# Redesigning a nanobody against bacterial thioredoxin

The target is bacterial thioredoxin: MKLTELNDRSLPDFLQKSRTPALVAFTAAWSKPSRAMYPVLEELARQYDSVVEFALVDADSSRNSLNHYGVLSIPTYLYFRNGRVVDRFIGALTKEKLTDRLEQVLQLKK

The starting nanobody, numbered sequentially along its chain: EVQLVESGGGLVQPGGSLRLSCAASGFTSNNAVTAWFRQAPGKEREGVSGIELSDGDTYYADSVKGRFTISSDNAKNTVYLQMNSLRPEDTAVYYCARIELVGLSYMLGPGGTYWGKGTLVTVSS

Folding the sequences together gives this model.
Amino acid sequence: MKLTELNDRSLPDFLQKSRTPALVAFTAAWSKPSRAMYPVLEELARQYDSVVEFALVDADSSRNSLNHYGVLSIPTYLYFRNGRVVDRFIGALTKEKLTDRLEQVLQLKK
Amino acid sequence: EVQLVESGGGLVQPGGSLRLSCAASGFTSNNAVTAWFRQAPGKEREGVSGIELSDGDTYYADSVKGRFTISSDNAKNTVYLQMNSLRPEDTAVYYCARIELVGLSYMLGPGGTYWGKGTLVTVSS
């Protein structure tokens, strides 16, 4: 299952239309740590289907979004609720760490 | 002072080959990726290929797989992009960039990412 890919034009619309919490990962294809996270994020998207929305933003083509959200390194994960950033995390992560943070921050059952 | 200098661009006929070089100076570590980007007039800059300097891991955009090969000579602080079977749509200014790894993430922006000035590749009959 491929994750939704967003850019500077589509990210605001995605957040406005989302009725659930969302995790948005800022990545780049040249970044090995970012590529290593794709299978993890795809599995989480399947596991949290209809509970949490997941999307990717390509950092190289989304400079306005980087500036708007203060993303200074990749990979970076922004956790959204009601269109607002409620937390962020930086760097390569295990599925366990992403899951624990997701459930804690977004007030989901562990 | 850190510096990246691209070279090897030029005019070539479709089906031809060019080798681009990205010579680095002033960097103190190989904890970085060097990547090639290209930008055609009126288009957004896009990633082409990259190589992790510490372990040689490579990345290629789908549009260039099988035609382009990236390599590094760490002794010369130079990264190469061998471009074969060139097509008119490969015409662009090619830039190399060096993105530093700090901790577990690649640092974007000044102080973490360094850009060359670009070298023009024109593929035309």
């Amino acid at each position: 299952m491929k994750l939704t890919e967003l850019n500077d034009r589509s990210l605001p619309d995605f957040l406005q239309k989302s009725r659930t919490p969302a995790l948005v990962a800022f990545t780049a294809a040249w970044s090995k740590p970012s590529r290593a996270m794709y299978p993890v994020l795809e599995e989480l998207a399947r596991q949290y289907d209809s509970v949490v929305e997941f999307a990717l933003v390509d950092a190289d083509s989304s400079r306005n979004s980087l500036n708007h959200y203060g993303v200074l390194s990749i990979p970076t994960y922004l956790y959204f609720r009601n269109g607002r950033v409620v937390d962020r995390f930086i760097g390569a992560l295990t599925k366990e760490k992403l899951t624990d943070r997701l459930e804690q921050v977004l007030q989901l059952k562990k | 002072e850190v510096q990246l200098v691209e070279s090897g661009g030029g005019l070539v006929q479709p089906g031809g080959s060019l080798r681009l070089s990205c010579a680095a100076s002033g960097f103190t570590s190989n904890n970085a990726v060097t990547a090639w980007f290209r930008q055609a007039p009126g288009k957004e800059r896009e990633g082409v290929s990259g190589i992790e300097l510490s372990d040689g891991d490579t990345y290629y955009a789908d549009s260039v797989k099988g035609r382009f090969t990236i390599s590094s000579d760490n002794a010369k602080n130079t990264v190469y992009l061998q471009m074969n079977s060139l097509r008119p749509e490969d015409t662009a200014v090619y830039y190399c960039a060096r993105i530093e790894l700090v901790g577990l993430s690649y640092m974007l922006g000044p102080g973490g990412t360094y850009w060359g000035k670009g070298t023009l590749v024109t593929v035309s009959s």

All structures and binding outcomes here are computed predictions, and none has been measured in an assay.

1. The first mutant is Ser105Phe, in the nanobody's CDR3 loop, where the serine hydrogen bonds to the target's Ser73. According to the structural model, the swap greatly decreases binding. The mutant has no reliable docked position, perhaps because a bulky ring cannot fit where a small polar side chain sat. The starting sequence remains the working design.

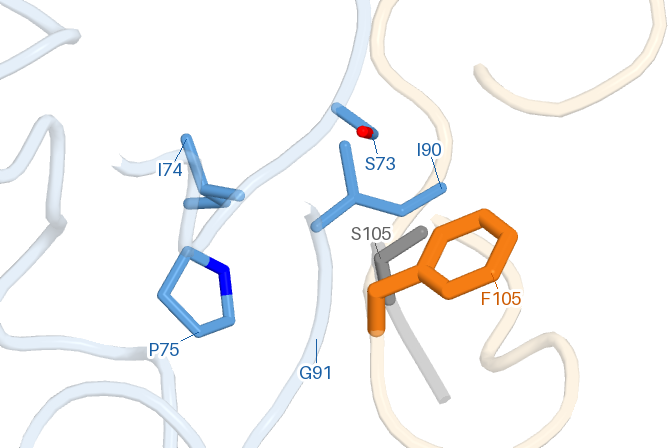
Ser105Phe near target Ser73, Ile74 and Pro75, with the old side chain gray, the new one orange and the target's residues blue. The close-ups each come from a single predicted structure, whose polar contacts are dashed; the text follows the consensus of the predictions, so the two can differ.

2. Leu104Lys/Leu108Arg puts two positive charges in CDR3. Leu104 rests on target Gly91 and forms a backbone hydrogen bond with Ala92. Leu108 lies against target Trp30, Leu66, Leu72, Ser73 and Ile74, with its backbone bonded to Leu72. Swapped into the working design, the pair is predicted to impair binding. Lys104 only grazes target Pro33. Arg108 gains a salt bridge to target Asp60, but keeps just the Ile74 contact and the backbone bond, while the binder's Val33 and Ser105 lose their contacts. One salt bridge probably cannot repay so much lost contact, and the pair is dropped.

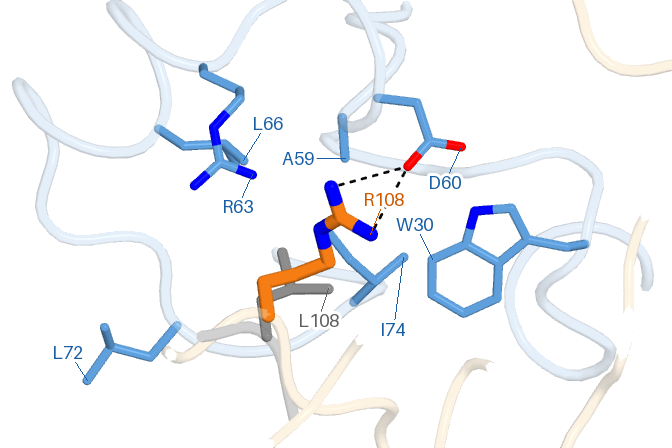
Leu108Arg among target Trp30, Asp60, Leu66, Leu72 and Ile74.

3. Glu100Leu replaces a CDR3 glutamate that has no lasting contact with the target. With it installed, the nanobody is expected to be a superior binder. Leu100 makes no lasting contact either, but the binder's Met107 now settles against target Ser73. The effect is likely indirect, with the uncharged side chain changing how the loop sits. This mutant becomes the working design.

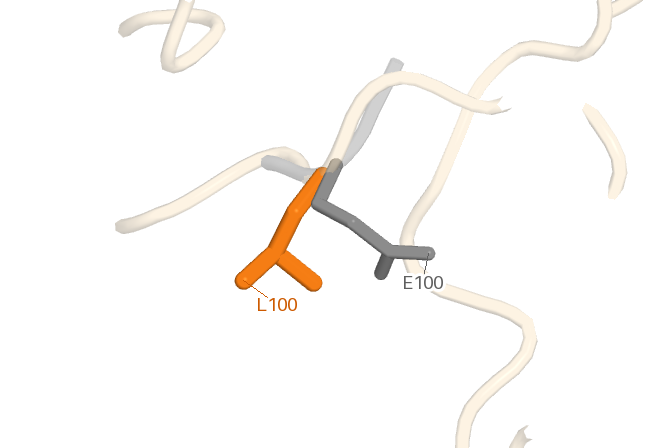
Glu100Leu, with no target residue close enough to be drawn.

4. Ile99Met/Met107Tyr changes two CDR3 residues that touch target Trp30 and Ser73, respectively. With both applied, binding is predicted to be roughly maintained. Met99 still meets Trp30 and Tyr107 leans on target Leu72, while the binder's Leu108 loses touch with target Leu66 and Ser73. The contacts seem to be reshuffled for no net gain, so neither swap is kept.

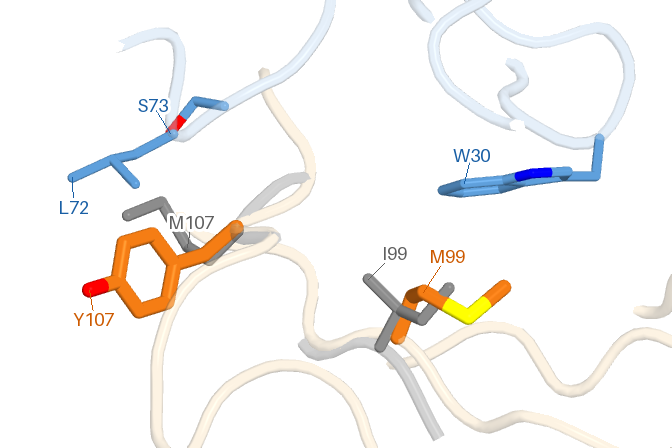
Ile99Met/Met107Tyr beside target Trp30, Leu72 and Ser73.

5. Met107Pro again replaces the methionine lying against target Ser73. The model predicts a large decrease in binding. Pro107 only brushes target Leu72 and Ser73. Proline restricts the backbone and has no amide hydrogen, so it may distort the loop between the binder's Tyr106 and Leu108, both of which form backbone bonds with the target. Met107 stays.

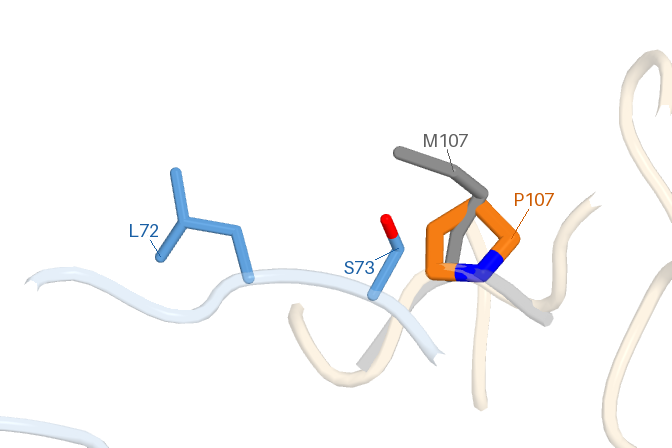
Met107Pro next to target Leu72 and Ser73.

6. Ile99Thr/Gly109Pro alters the isoleucine on target Trp30 and a CDR3 glycine with no stable target contact. In the working design, these changes severely impair predicted binding, and the model cannot place the nanobody with confidence. Threonine offers the tryptophan less nonpolar surface, and proline may forbid a backbone shape that glycine allows. Either could be responsible, and both are discarded.

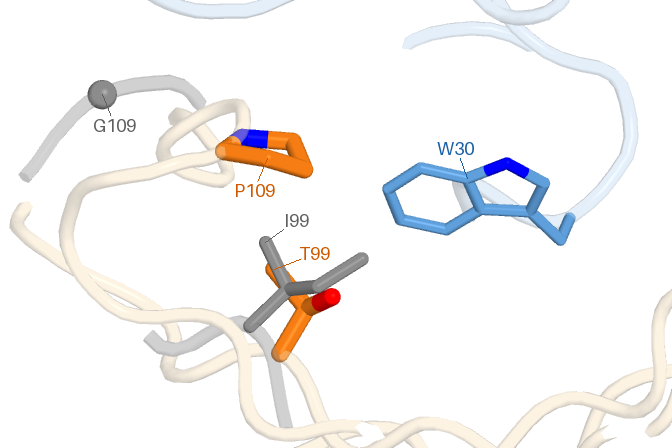
Ile99Thr/Gly109Pro, shown with target Trp30.

7. Glu52Leu moves to CDR2, where the glutamate makes glancing contact with target Lys32. With this swap installed, the nanobody is predicted to be an inferior binder. Leu52 has no persistent target contact. An acid near a lysine can attract it even without a close salt bridge, and that is probably what is lost. Glu52 is retained.

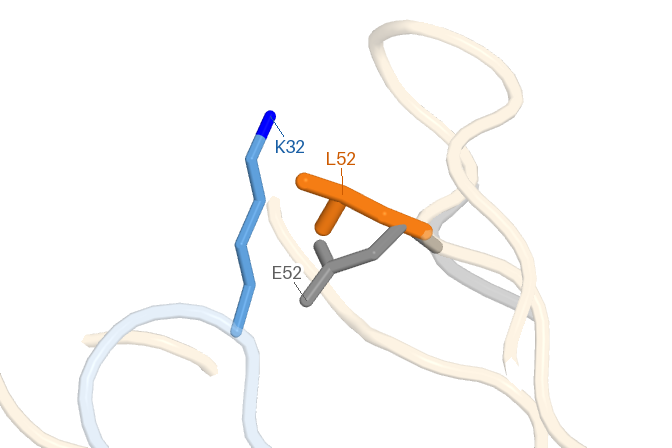
Glu52Leu near target Lys32.

8. Ile99Leu/Leu101Ala changes the CDR3 isoleucine on target Trp30 and a leucine that just reaches target Pro33. With the pair applied, modelled binding is sharply reduced, and no dependable complex emerges. Both residues stay nonpolar, so shape and size may matter here, although the two effects cannot be separated. The working design is unchanged.

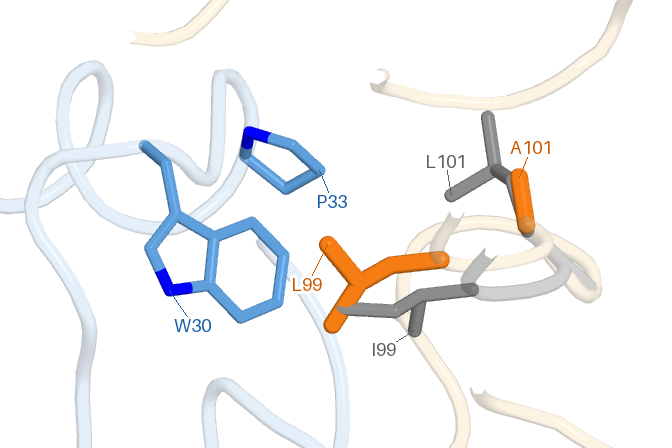
Ile99Leu/Leu101Ala with target Trp30 and Pro33.

9. Asn30Arg/Leu104Asn pairs a swap in CDR1 with one in CDR3. The binder's Asn30 has no regular target contact, while Leu104 lies on target Gly91 and Ala92, bonded backbone to backbone with the latter. According to the model, the pair increases binding. Arg30 also stays clear of the target. Asn104 preserves the leucine's contacts and adds a hydrogen bond to the Ala92 backbone. A short amide suits an exposed stretch of backbone, which makes this a plausible explanation, but neither swap is tested alone. Both join the working design.

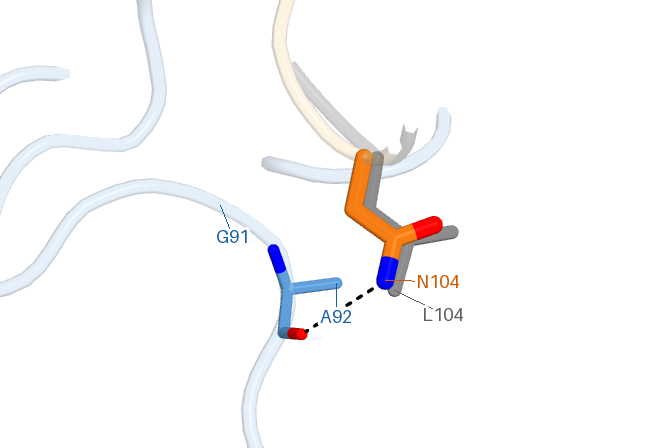
Leu104Asn against target Gly91 and Ala92.

10. Leu108Trp enlarges the CDR3 residue nestled against target Leu66, Leu72, Ser73 and Ile74. Swapped in, it is predicted to impair binding greatly. Trp108 keeps the Ile74 contact and the backbone bond to Leu72, but otherwise turns toward target Trp30, Ala59 and Asp60, hydrogen bonding to the Ala59 backbone. The binder's Ser105 loses its bond to target Ser73. The ring appears too large for the leucine's niche, and Leu108 stays.

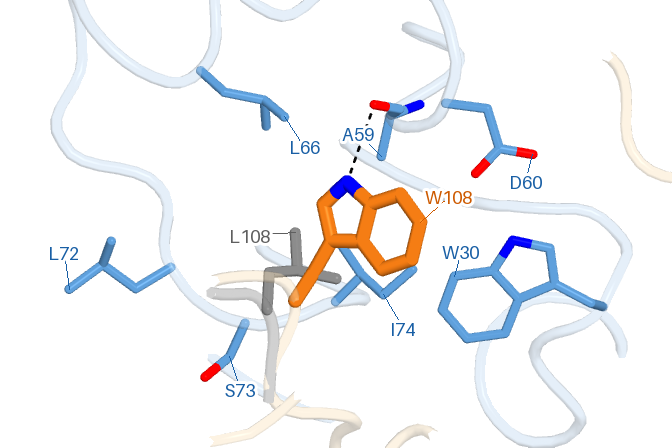
Leu108Trp among target Trp30, Ala59, Asp60, Leu66, Leu72 and Ile74.

11. Tyr59Lys/Ser105Ile replaces a CDR2 tyrosine that covers target Ala29, Trp30 and Arg35, along with the serine bonded to target Ser73. With these installed, the nanobody is expected to be a far inferior binder, and its position on the target becomes uncertain. Lysine removes an aromatic face and isoleucine adds bulk in place of a hydroxyl. This mutant alone cannot say which matters more, and it is set aside.

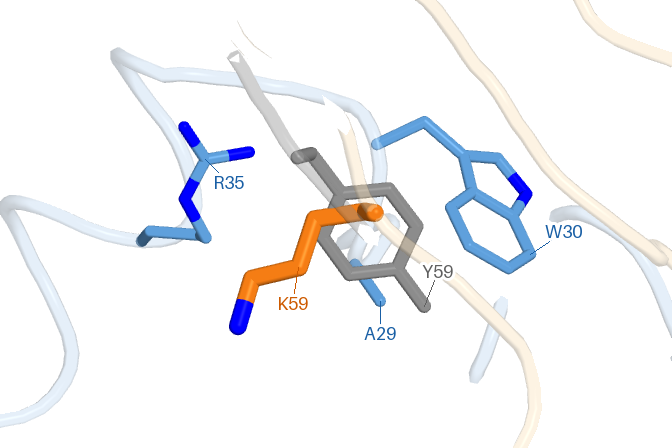
Tyr59Lys beside target Ala29, Trp30 and Arg35.

12. Val33Ile adds one carbon to a CDR1 side chain touching target Trp30. With it applied, predicted binding is enhanced. Ile33 still sits on the tryptophan, presumably filling the space more snugly, and the binder's framework Glu44 gains a contact with target Ser61. The binder's Asp57 no longer rests on target Lys32, and Ser105 loses its bond to target Ser73, so neither contact seems essential. Ile33 enters the working design.

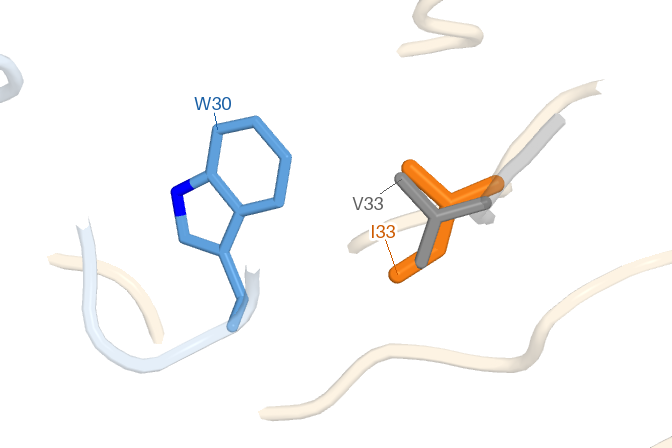
Val33Ile against target Trp30.

13. Met107Arg puts a charge at the CDR3 position touching target Ser73. In the structural model, it leaves binding essentially unaffected. Arg107 only skims target Leu72 and Ser73. Proline had similarly faint contacts and fared much worse, which suggests that backbone shape matters more here than side-chain packing. The working design keeps Met107.

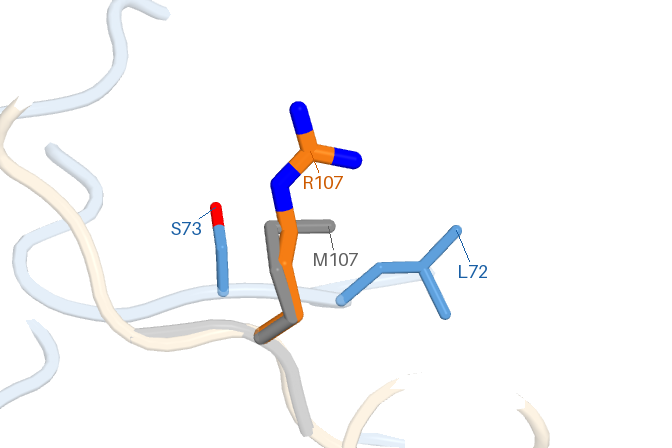
Met107Arg next to target Leu72 and Ser73.

14. Leu108Val shortens the side chain lying on target Leu66, Leu72, Ser73 and Ile74. Swapped into the working design, it does not appreciably alter predicted binding. Val108 touches target Trp30, Ser73 and Ile74 and holds the backbone bond to Leu72, while the binder's Gly109 adds another to that same residue. A compact aliphatic group seems to fit, with the new bond perhaps offsetting its shorter reach. With no clear gain, Leu108 remains.

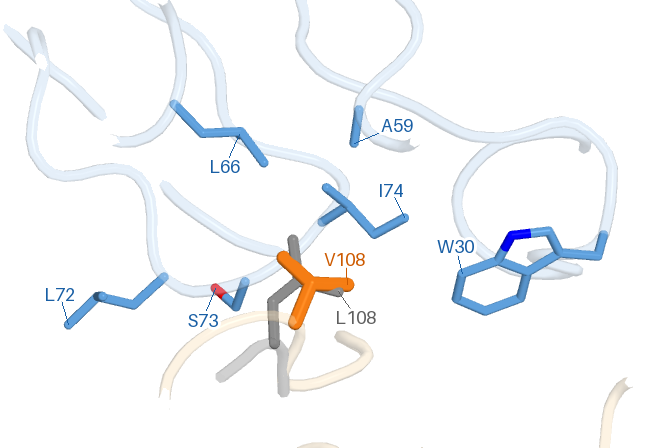
Leu108Val among target Trp30, Leu66, Leu72, Ser73 and Ile74.

15. Tyr59Lys now comes alone, replacing a ring that at this stage rests on target Ala29 and Trp30. With it installed, the nanobody is predicted to be a much poorer binder, and no trustworthy binding position is found. Lysine probably cannot replace the flat surface against Trp30, and its charge may be unwelcome near target Arg35. This swap could account for mutant 11 by itself, leaving the effect of Ser105Ile unknown. Tyr59 stays.

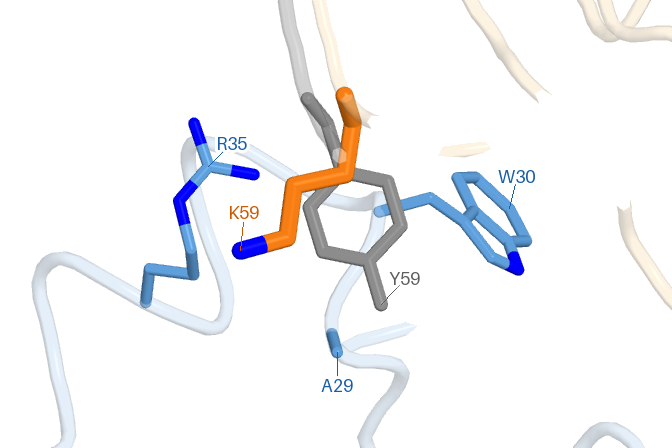
Tyr59Lys on its own, with target Ala29, Trp30 and Arg35.

16. Asn104Ser/Leu108Trp changes the asparagine with two hydrogen bonds to target Ala92 and the leucine on target Leu66 and Leu72 through Ile74. With both applied, binding is predicted to be reduced. Ser104 still touches Gly91 and Ala92 but loses the backbone-to-backbone bond. Trp108 keeps its backbone bond to Leu72 and again turns toward target Trp30 and Ala59, and the binder's Met107 leaves target Ser73. The tryptophan is the likely culprit, given mutant 10. The loss is smaller this time, but the working design has also changed, so serine cannot be credited. Neither swap is kept.

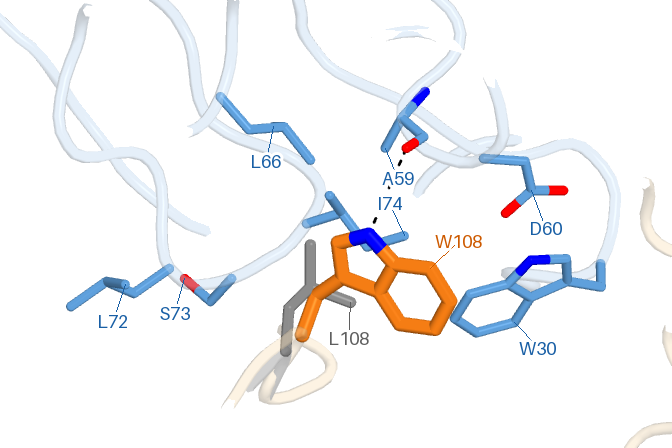
Leu108Trp with target Trp30, Ala59, Leu66, Leu72 and Ile74.

17. Tyr106Arg replaces a CDR3 ring that lies against target Trp30, Ser31 and Pro33, at a position whose backbone bonds to target Ile74. According to the model, it greatly decreases binding. Arg106 retains all of this except the Ser31 contact, and the binder's Glu44 parts from target Ser61. Those changes seem small for so large a drop. A flexible, charged chain may simply match this largely nonpolar surface less well than a ring does. The swap is dropped.

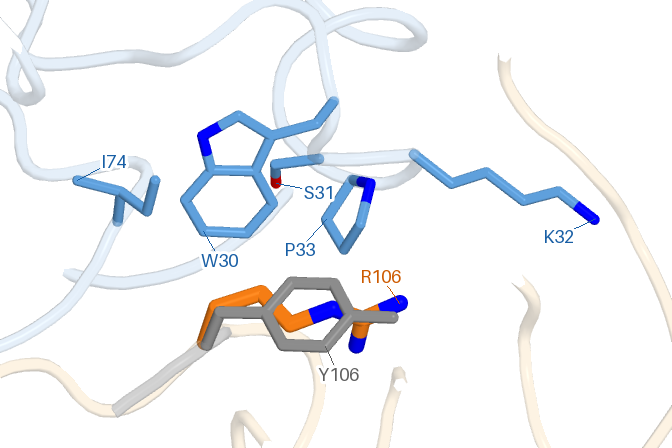
Tyr106Arg among target Trp30, Ser31, Pro33 and Ile74.

18. Tyr106Trp offers a larger ring in place of the tyrosine on target Trp30, Ser31 and Pro33. Swapped in, it severely impairs computed binding, and the model settles on no convincing complex. Aromatic character alone is apparently not enough, and the site probably depends on tyrosine's particular size and shape. Tyr106 is retained.

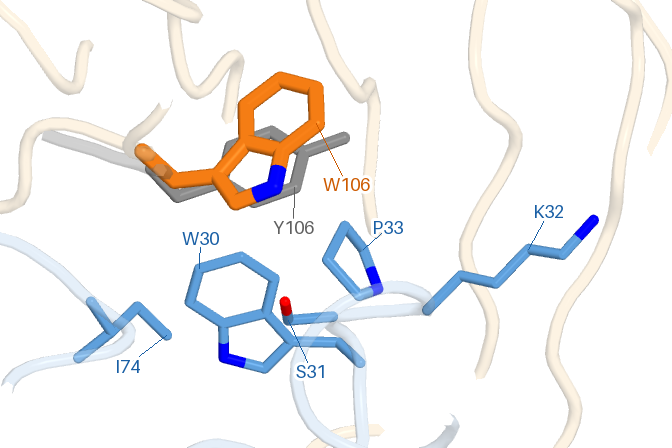
Tyr106Trp among target Trp30, Ser31, Pro33 and Ile74.

19. Leu101Ile moves the branch point of a CDR3 side chain that only grazes target Pro33. With it installed, the nanobody is expected to be a far weaker binder. Ile101 has no sustained target contact, the binder's Ile33 leaves target Trp30, and Asn104 loses both hydrogen bonds to target Ala92. Leu101 may therefore support the loop's shape, which would also fit the result of mutant 8. The leucine stays.

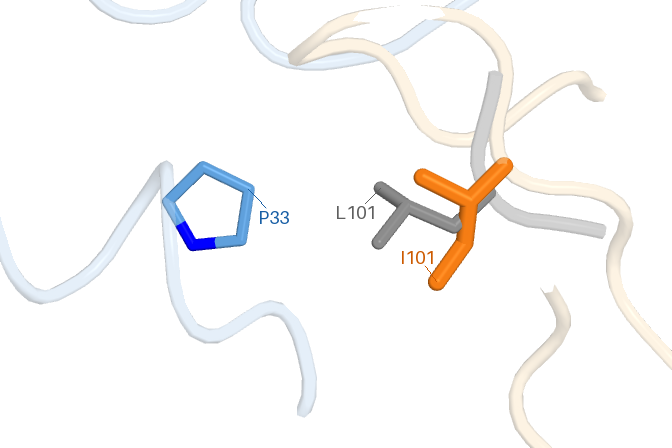
Leu101Ile near target Pro33.

The best design overall is mutant 12, which carries Asn30Arg/Val33Ile/Glu100Leu/Leu104Asn. It has a confidently modelled interface and is predicted to bind far better than the starting nanobody.

Its sequence is: EVQLVESGGGLVQPGGSLRLSCAASGFTSRNAITAWFRQAPGKEREGVSGIELSDGDTYYADSVKGRFTISSDNAKNTVYLQMNSLRPEDTAVYYCARILLVGNSYMLGPGGTYWGKGTLVTVSS

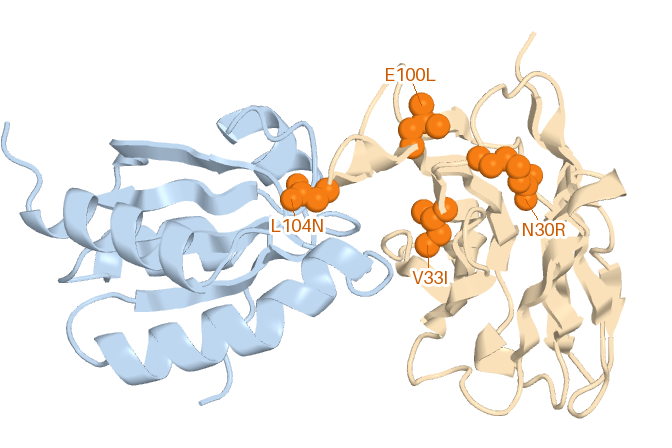
The whole final complex, with thioredoxin pale blue, the nanobody pale orange and the side chains that differ from the start as orange spheres.

The predictions favor a binder that surrounds thioredoxin's Trp30 with well-fitted nonpolar and aromatic side chains: Ile33, Phe37, Tyr59, Ile99 and Tyr106. The two tyrosines look especially hard to replace, and isoleucine is preferred to valine at binder position 33. CDR3 also holds the target by its backbone, with Tyr106 bonded to target Ile74, Leu108 to Leu72, and Asn104 to Ala92. Position 108 suits a modest aliphatic residue, leucine or valine. Asparagine looks a good fit at 104, though it arrived together with Arg30.

In CDR2, the favored design keeps its acids, with Asp55 and Asp57 forming salt bridges to target Lys32 and Arg35, and Glu52 near Lys32. Leucine is favored at binder positions 100 and 101, probably for the sake of loop shape, while 107 tolerates a long side chain such as methionine or arginine. The predictions argue against lysine at 59, leucine at 52, isoleucine at 101, phenylalanine at 105, arginine or tryptophan at 106, proline at 107 and tryptophan at 108.